Minibinder variants against the oxalate decarboxylase OxdD

The target was the archaeal oxalate decarboxylase OxdD, or possibly one domain of it. Its site combined glycine-rich loops with an adjoining stretch of beta strands.

Target sequence: MEVKVFDLKDIKVQTILGGPIKPVISNGEGGSKNQVVALGIFKPGEGLYPHFHPQSEEIYFVIKGEGTVFLGEERKPMKIKEGQVIYIPAKTPHCVTNTSKKELQIAFFLSPGLKDAGYSIANDINTLEEKIVKP

Starting binder, 73 residues: MEKYDTFEEFKAWADKNKDLRDELIELLGFSPDSEFQVDYVVERTYKYYKYGGDPDMTAEEAFDEMAEAQKNR

Structure prediction before any mutation:
């Protein structure tokens, strides 16, 4: 086992859950068994698809800026800002949108860092899409 | 100038203004031929419009501001 250092400037942005994400520490990639760490750098209006994690708890750490997390099937808005930490239980539908005019930076932590639990794109998106489109 | 209080009203406006809508969709790297991706981009724009704290923002300005933010990065 060895200590590893990851520098955000060396990590490429990918489109994950419909938003710009840097996957810093992934299951199987980067050497972690139990944790996933990612960074979102959202321009005004950017965000993530509504989604949930069947088995993983998630923490948002707001590094910079402000925005809104929409919770549950009702999409209840909860404002977030720099310095706040948000605990999101497993199976909780959520999505973030940068509802401000400045950049929003959020560090995402997931545990357990399972392959499917890190990013629920294919199997969960169709169900969430119907709820987003219809209500 | 109308103010749209629901996503459905905002989406109806966006669907009538496809040139502006589709410009943003393509700038974000999505496809205007995908109903899912169109609805997602329109919903994000609606959230920016409604929850951004500018009571005078128009739907057109919301799309313009998000498009401008993409071009300035």
């Amino acid at each position: 086992m060895e200590v590893k250092v990851f520098d955000l400037k060396d990590i490429k942005v990918q489109t994950i859950l419909g938003g710009p994400i840097k996957p810093v520490i992934s299951n199987g990639e980067g050497g972690s068994k139990n944790q996933v760490v990612a960074l979102g750098i959202f321009k005004p209006g950017e965000g993530l698809y509504p989604h949930f994690h069947p088995q993983s708890e998630e923490i948002y750490f707001v590094i910079k800026g402000e925005g809104t997390v929409f919770l549950g099937e009702e999409r209840k808005p909860m404002k977030i800002k720099e310095g706040q930490v948000i605990y999101i239980p497993a199976k909780t539908p959520h999505c973030v949108t940068n509802t401000s005019k400045k950049e929003l930076q959020i560090a995402f932590f997931l545990s357990p860092g399972l392959k499917d639990a890190g990013y629920s794109i294919a199997n969960d998106i169709n169900t969430l899409e119907e709820k987003i489109v219809k209500p | 100038m109308e103010k749209y209080d629901t996503f459905e009203e905002f989406k109806a406006w966006a669907d009538k203004n496809k040139d502006l809508r589709d410009e943003l969709i393509e700038l974000l790297g999505f496809s205007p031929d995908s109903e899912f991706q169109v609805d997602y981009v329109v919903e994000r724009t609606y959230k920016y419009y409604k929850y951004g704290g500018d009571p005078d923002m128009t739907a057109e300005e919301a799309f313009d501001e998000m498009a401008e933010a993409q071009k300035n990065r």

The binder's third helix ran from the target's loop residues G18 and P44 to Y49 across to its strand residues F70, P77 and T97. The fourth helix met target P44, G45, E46 and K101. All structures and effects on binding described here were computed, and none was measured. Each round altered the template, meaning the best design up to that point.

Round 1. Y48→Q ranked far lower than the starting design. In the third helix, the tyrosine had rested against target P44, G45 and T99, and with glutamine the binder could not be placed reliably. A flexible amide was probably a poor substitute for a broad ring between those loops.

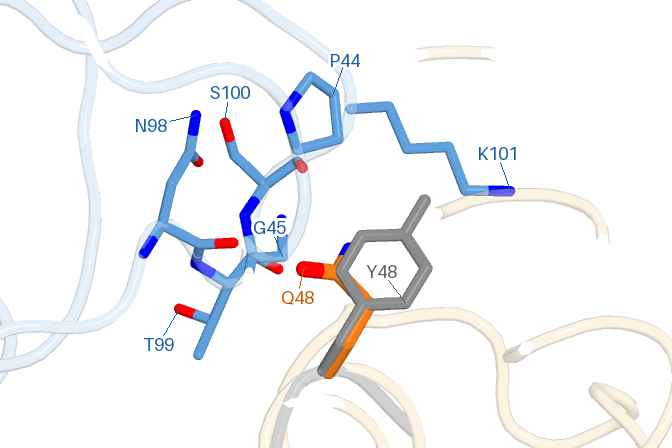
Y48→Q overlaid on the earlier pose, with the old side chain gray, the new one orange and target residues, including P44, G45 and T99, blue. In every panel, a dashed line is a polar contact in that particular model; a bond that most other predictions lack is treated as absent in the text.

Round 2. R44→K + Y48→R came out far behind in the prediction. The binder's R44 had hydrogen-bonded to the target backbone at G18 and G45, but no dependable pose emerged for the variant. Losing the Y48 ring again may have been enough, although the changes were not separated.

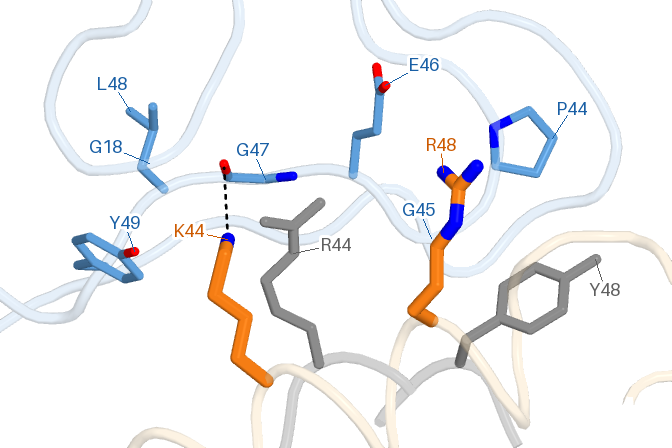
R44→K + Y48→R beside target G18, P44, G45 and E46.

Round 3. With K47→I + Y48→T, computed binding went down sharply. The lysine had lain across target F70 and T97, and the new complex was too uncertain to interpret. Both replacements are beta-branched, which could have cost helix stability as well as reach.

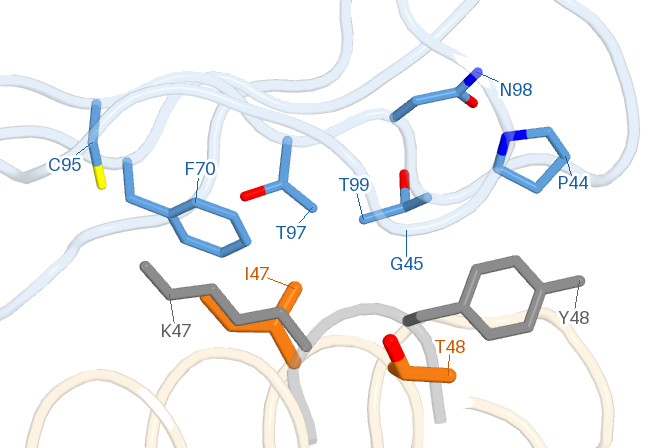
K47→I + Y48→T near target P44, F70, T97 and T99.

Round 4. F36→P + E43→Q ranked about level with the template, which was kept. Proline gave up the phenylalanine's packing against target Y49, I125 and E129, while glutamine lost the salt bridge to target R75 and only grazed E130. These contacts apparently contributed little.

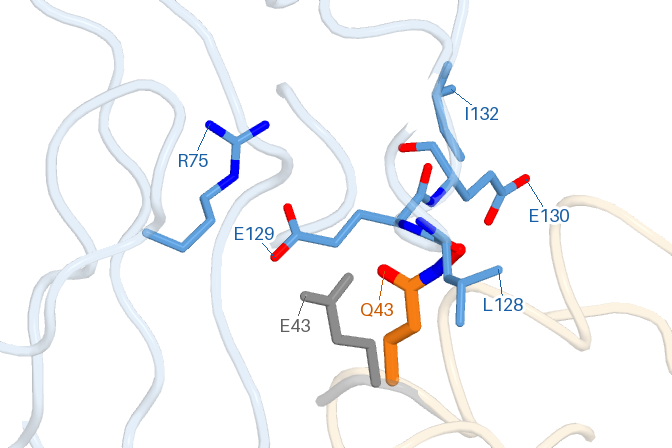
E43→Q with target R75, E130 and I132.

Round 5. Q70→W + R73→Y ranked much lower. Near the binder's C-terminus, Q70 had hydrogen-bonded to target E46, and R73 had leaned on target K43 despite their like charges. The variant had no trustworthy pose, so the lost bond and the added bulk were only possible explanations.

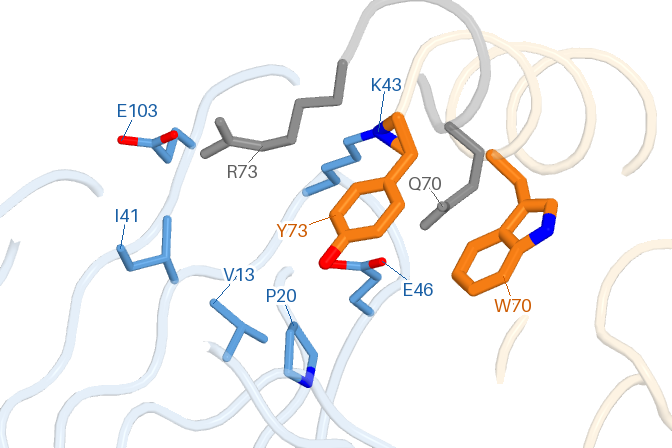
Q70→W + R73→Y near target P20, K43 and E46.

Round 6. Y46→F + Q70→M fell far behind in the prediction. The binder's Y46 had made no stable target contact, and the variant's placement was uncertain. Methionine could not reproduce the glutamine's bond to target E46, a loss shared with round 5, though removing the tyrosine hydroxyl may also have mattered.

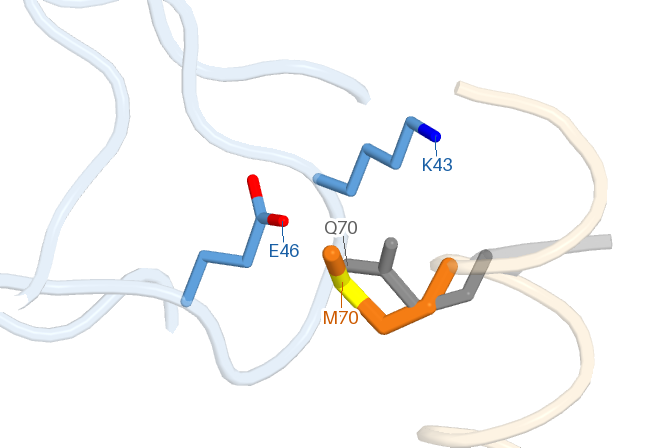
Q70→M overlaid on the earlier pose, beside target K43 and E46.

Round 7. Y40→H + G53→E ranked higher and became the template. Histidine stayed against target Y49 but lost the tyrosine's backbone bonds to G18 and G47. In a binder loop where glycine had made no lasting contact, glutamate met target S100 and K101 and bonded to the K101 backbone, despite lying near target E66. That added anchor may have helped, but neither change was tested alone.

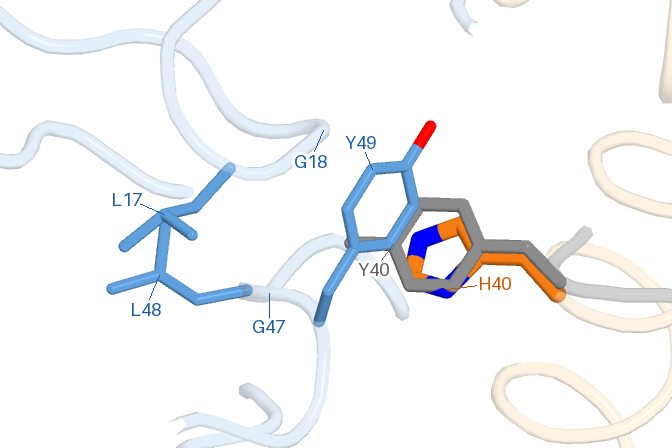
Y40→H among target G18, G47, L48 and Y49.

Round 8. Computed binding went up with L28→M, and the change was carried forward. Leucine in the second helix had only brushed target E46, whereas methionine packed against it. The longer, unbranched chain seemed to reach this loop more easily, although binder Y48 lost contact with target G45.

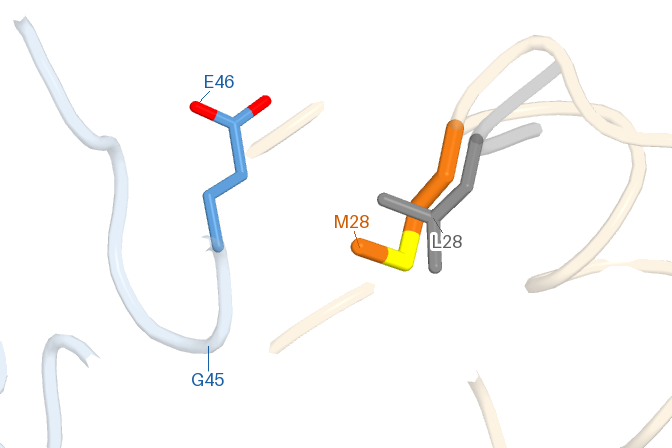
L28→M next to target G45 and E46.

Round 9. F36→E left the ranking about where it was and was not adopted. The ring's contacts with target Y49, I125 and E129 disappeared, and glutamate found no steady partner. New packing elsewhere may have compensated, but together with round 4 this suggested that the ring was dispensable.

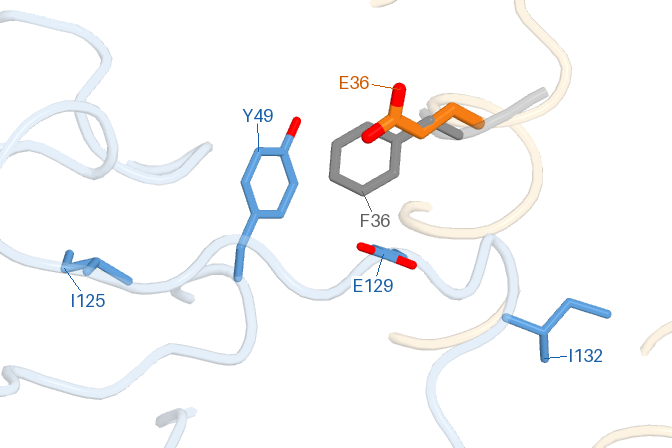
F36→E with target Y49, I125 and E129.

Round 10. M66→H came out behind in the prediction. In the fourth helix, histidine kept the methionine's contact with target G45 and added a hydrogen bond to its backbone. Meanwhile, target E46 gained a salt bridge with binder R73 and lost its contact with binder M28. These mixed shifts did not clearly explain the drop.

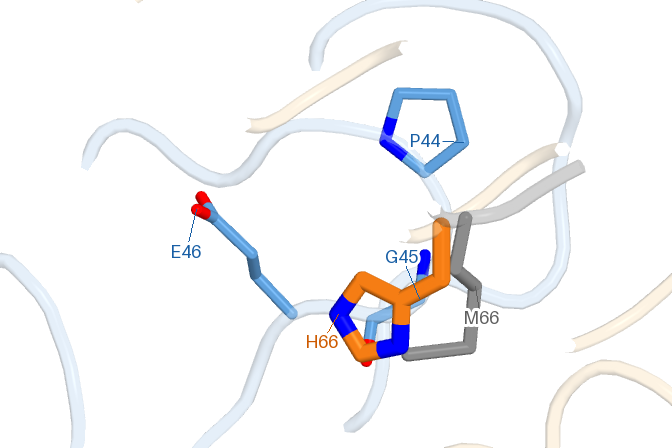
M66→H beside target P44, G45 and E46.

Round 11. E43→A + M66→L came out ahead in the prediction, and both changes were kept. By then the glutamate only skimmed target I132, so alanine, with no steady contact, sacrificed little. Leucine covered target P44 as well as G45, plausibly a better nonpolar fit, though its share of the gain was not isolated. Binder M28 shifted from target E46 to G45, and binder E65 lost its salt bridge to target K101.

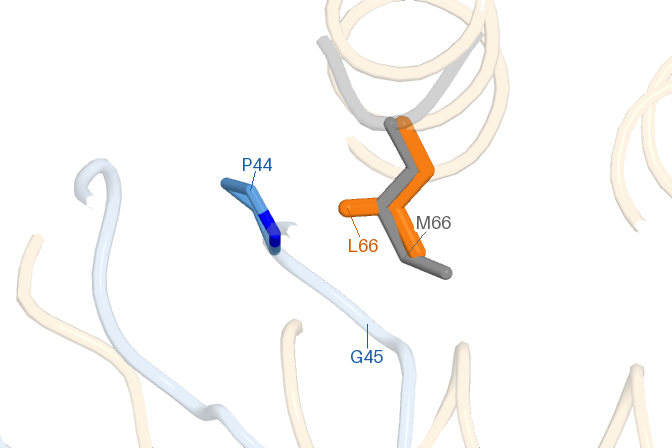
M66→L against target P44 and G45.

Round 12. H40→F + Q70→E ranked lower. Phenylalanine extended the histidine's packing from target Y49 to G18 and L48, but glutamate replaced the hydrogen bond to target E46 with a close pairing of negative charges. Repulsion was a plausible cause, consistent with the earlier paired changes that removed binder Q70.

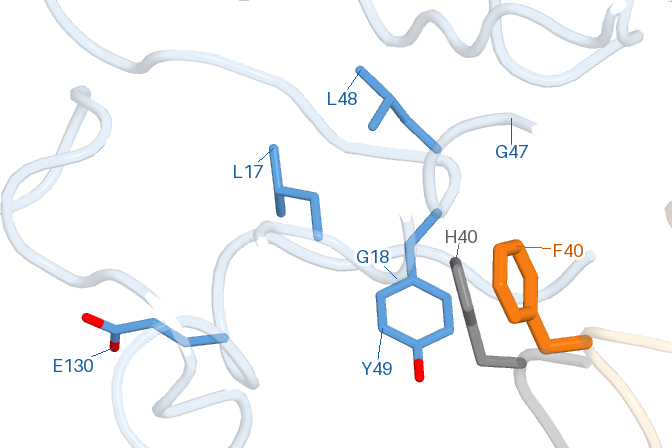
H40→F among target G18, L48 and Y49.

Round 13. After R44→T + G52→T, computed binding was essentially unchanged, and the template stayed. Binder T44 traded the arginine's backbone bonds at target G18 and G47 for one at G45. Binder T52 bonded to the backbone of target T99, which glycine had hardly reached. Gains and losses may have cancelled.

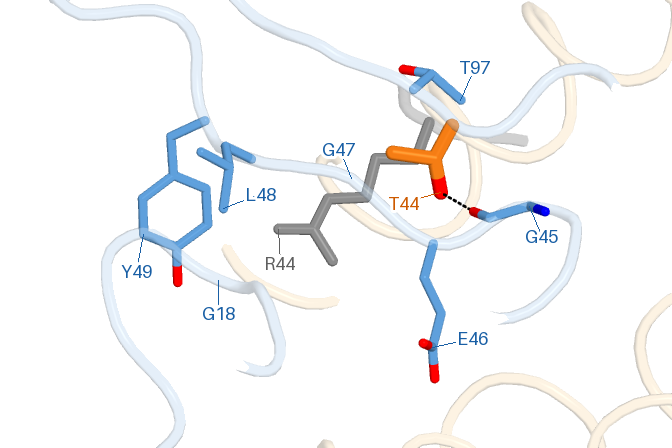
R44→T with target G18, G45, G47 and T97.

Round 14. D39→E + E65→H made no real difference to the ranking and was set aside. Neither acid at binder position 39 engaged the target steadily, and histidine, like the glutamate before it, had only a glancing contact with target K101.

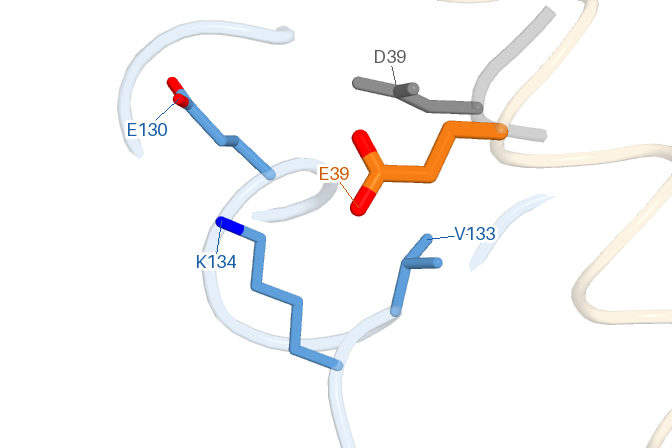
D39→E with target E130, V133 and K134.

Round 15. E53→L roughly tied with the template, so glutamate remained. Leucine kept the contact with target S100 and removed the like charge near E66, but gave up the packing and backbone bond at K101. Binder E65 regained its salt bridge to that lysine, perhaps helping to even the balance.

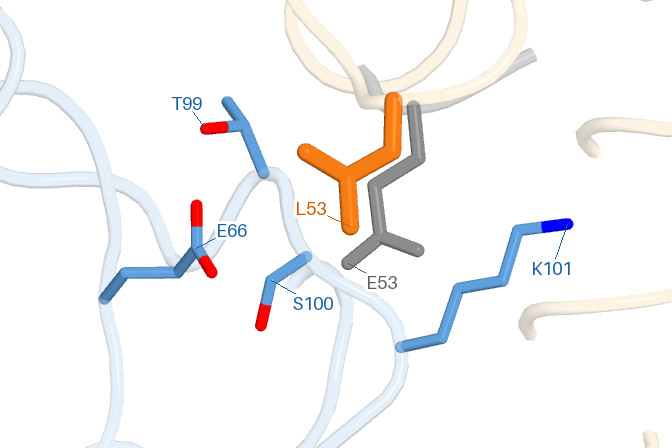
E53→L near target E66, S100 and K101.

Round 16. Computed binding held steady with A69→Q, which was not retained. Both side chains rested on target P44, so the small alanine apparently supplied all the packing that was useful there.

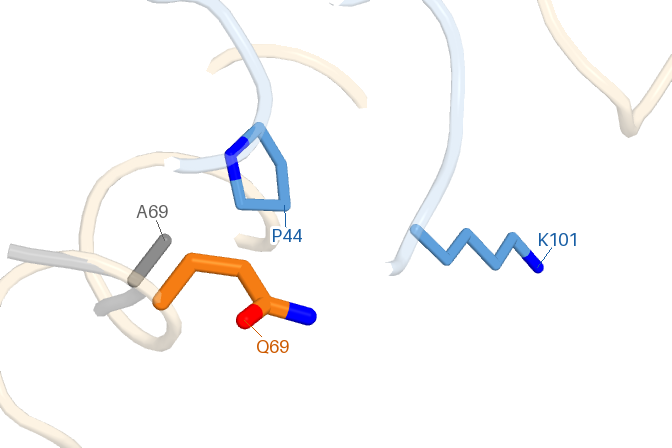
A69→Q with target P44 and K101.

Round 17. R44→N ranked higher and entered the template. Arginine had bonded to the backbone of target G18 and G47, whereas asparagine packed against the strand residue T97 and hydrogen-bonded to it. Binder H40 now bonded to the target's G18 backbone, and binder F30 reached target T15. Those shifts had also accompanied threonine in round 13 without a gain, which pointed tentatively to the T97 contact as the difference.

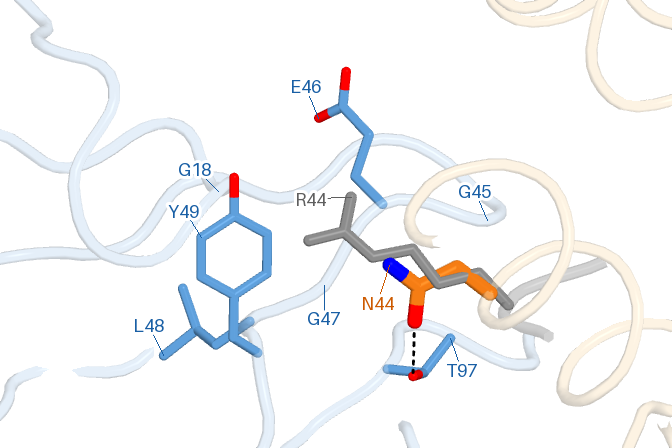
R44→N with target G18, G47 and T97.

Round 18. H40→A + K47→W sent computed binding down steeply. Alanine still touched target Y49 but lost the histidine's G18 backbone bond and its packing on G18 and L48. Tryptophan kept the lysine's partners, target F70 and T97, and added P50, C95 and P135. The lost histidine, an awkwardly bulky indole or both could have been responsible.

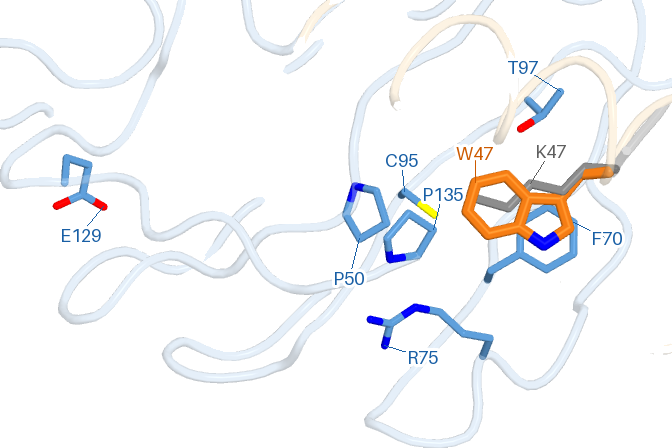
K47→W among target P50, F70, C95, T97 and P135.

Round 19. R73→Q ranked about the same, leaving the template in place. Either side chain at the binder's terminus scarcely met target K43, which may be why removing the positive charge had little effect.

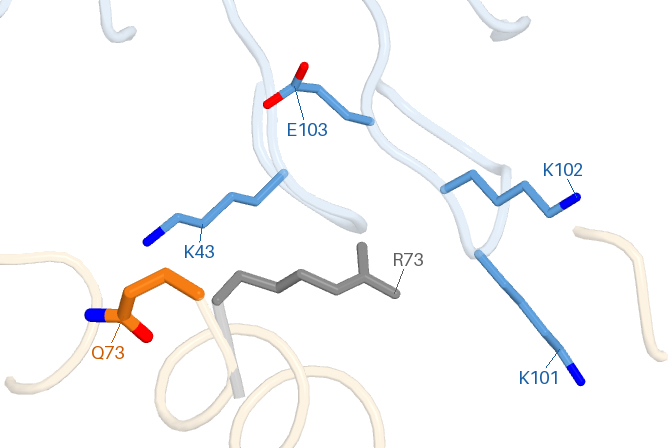
R73→Q with target K43, K101 and E103.

The best design was that of round 17, which ranked far higher than the start and carried L28→M + Y40→H + E43→A + R44→N + G53→E + M66→L. Its interface was predicted with confidence.

Final binder: MEKYDTFEEFKAWADKNKDLRDELIELMGFSPDSEFQVDHVVANTYKYYKYGEDPDMTAEEAFDELAEAQKNR

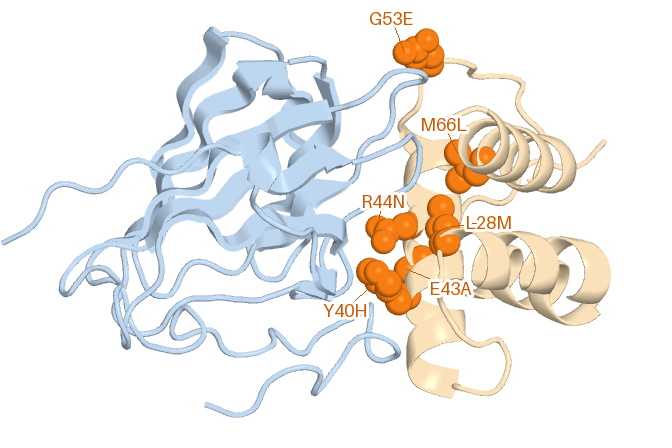
The final complex, with the target pale blue, the binder pale orange and the side chains that differ from the start as orange spheres.

Overall, the predictions favored a third helix that joined the target's loops to its strands. On the binder, that meant histidine at 40 against target G18, L48 and Y49, a short amide at 44 for target T97, and lysine at 47 across target F70 and T97. Tyrosine at 48 lay on target T99, and the untested tyrosine at 51 covered target F70 and P77. Around target P44 and G45, the preferred side chains were nonpolar, methionine at 28 and leucine at 66, with neutral glutamine at 70 bonding to target E46. Binder position 53 reached target S100 with either glutamate or leucine, and positions 36, 39, 43, 65, 69 and 73 tolerated what was tried.

The predictions disfavored replacing binder Y48 or putting histidine at 66. On the less direct evidence of paired changes, they also argued against giving up Q70, including for an acid beside target E46, and against combining alanine at 40 with tryptophan at 47.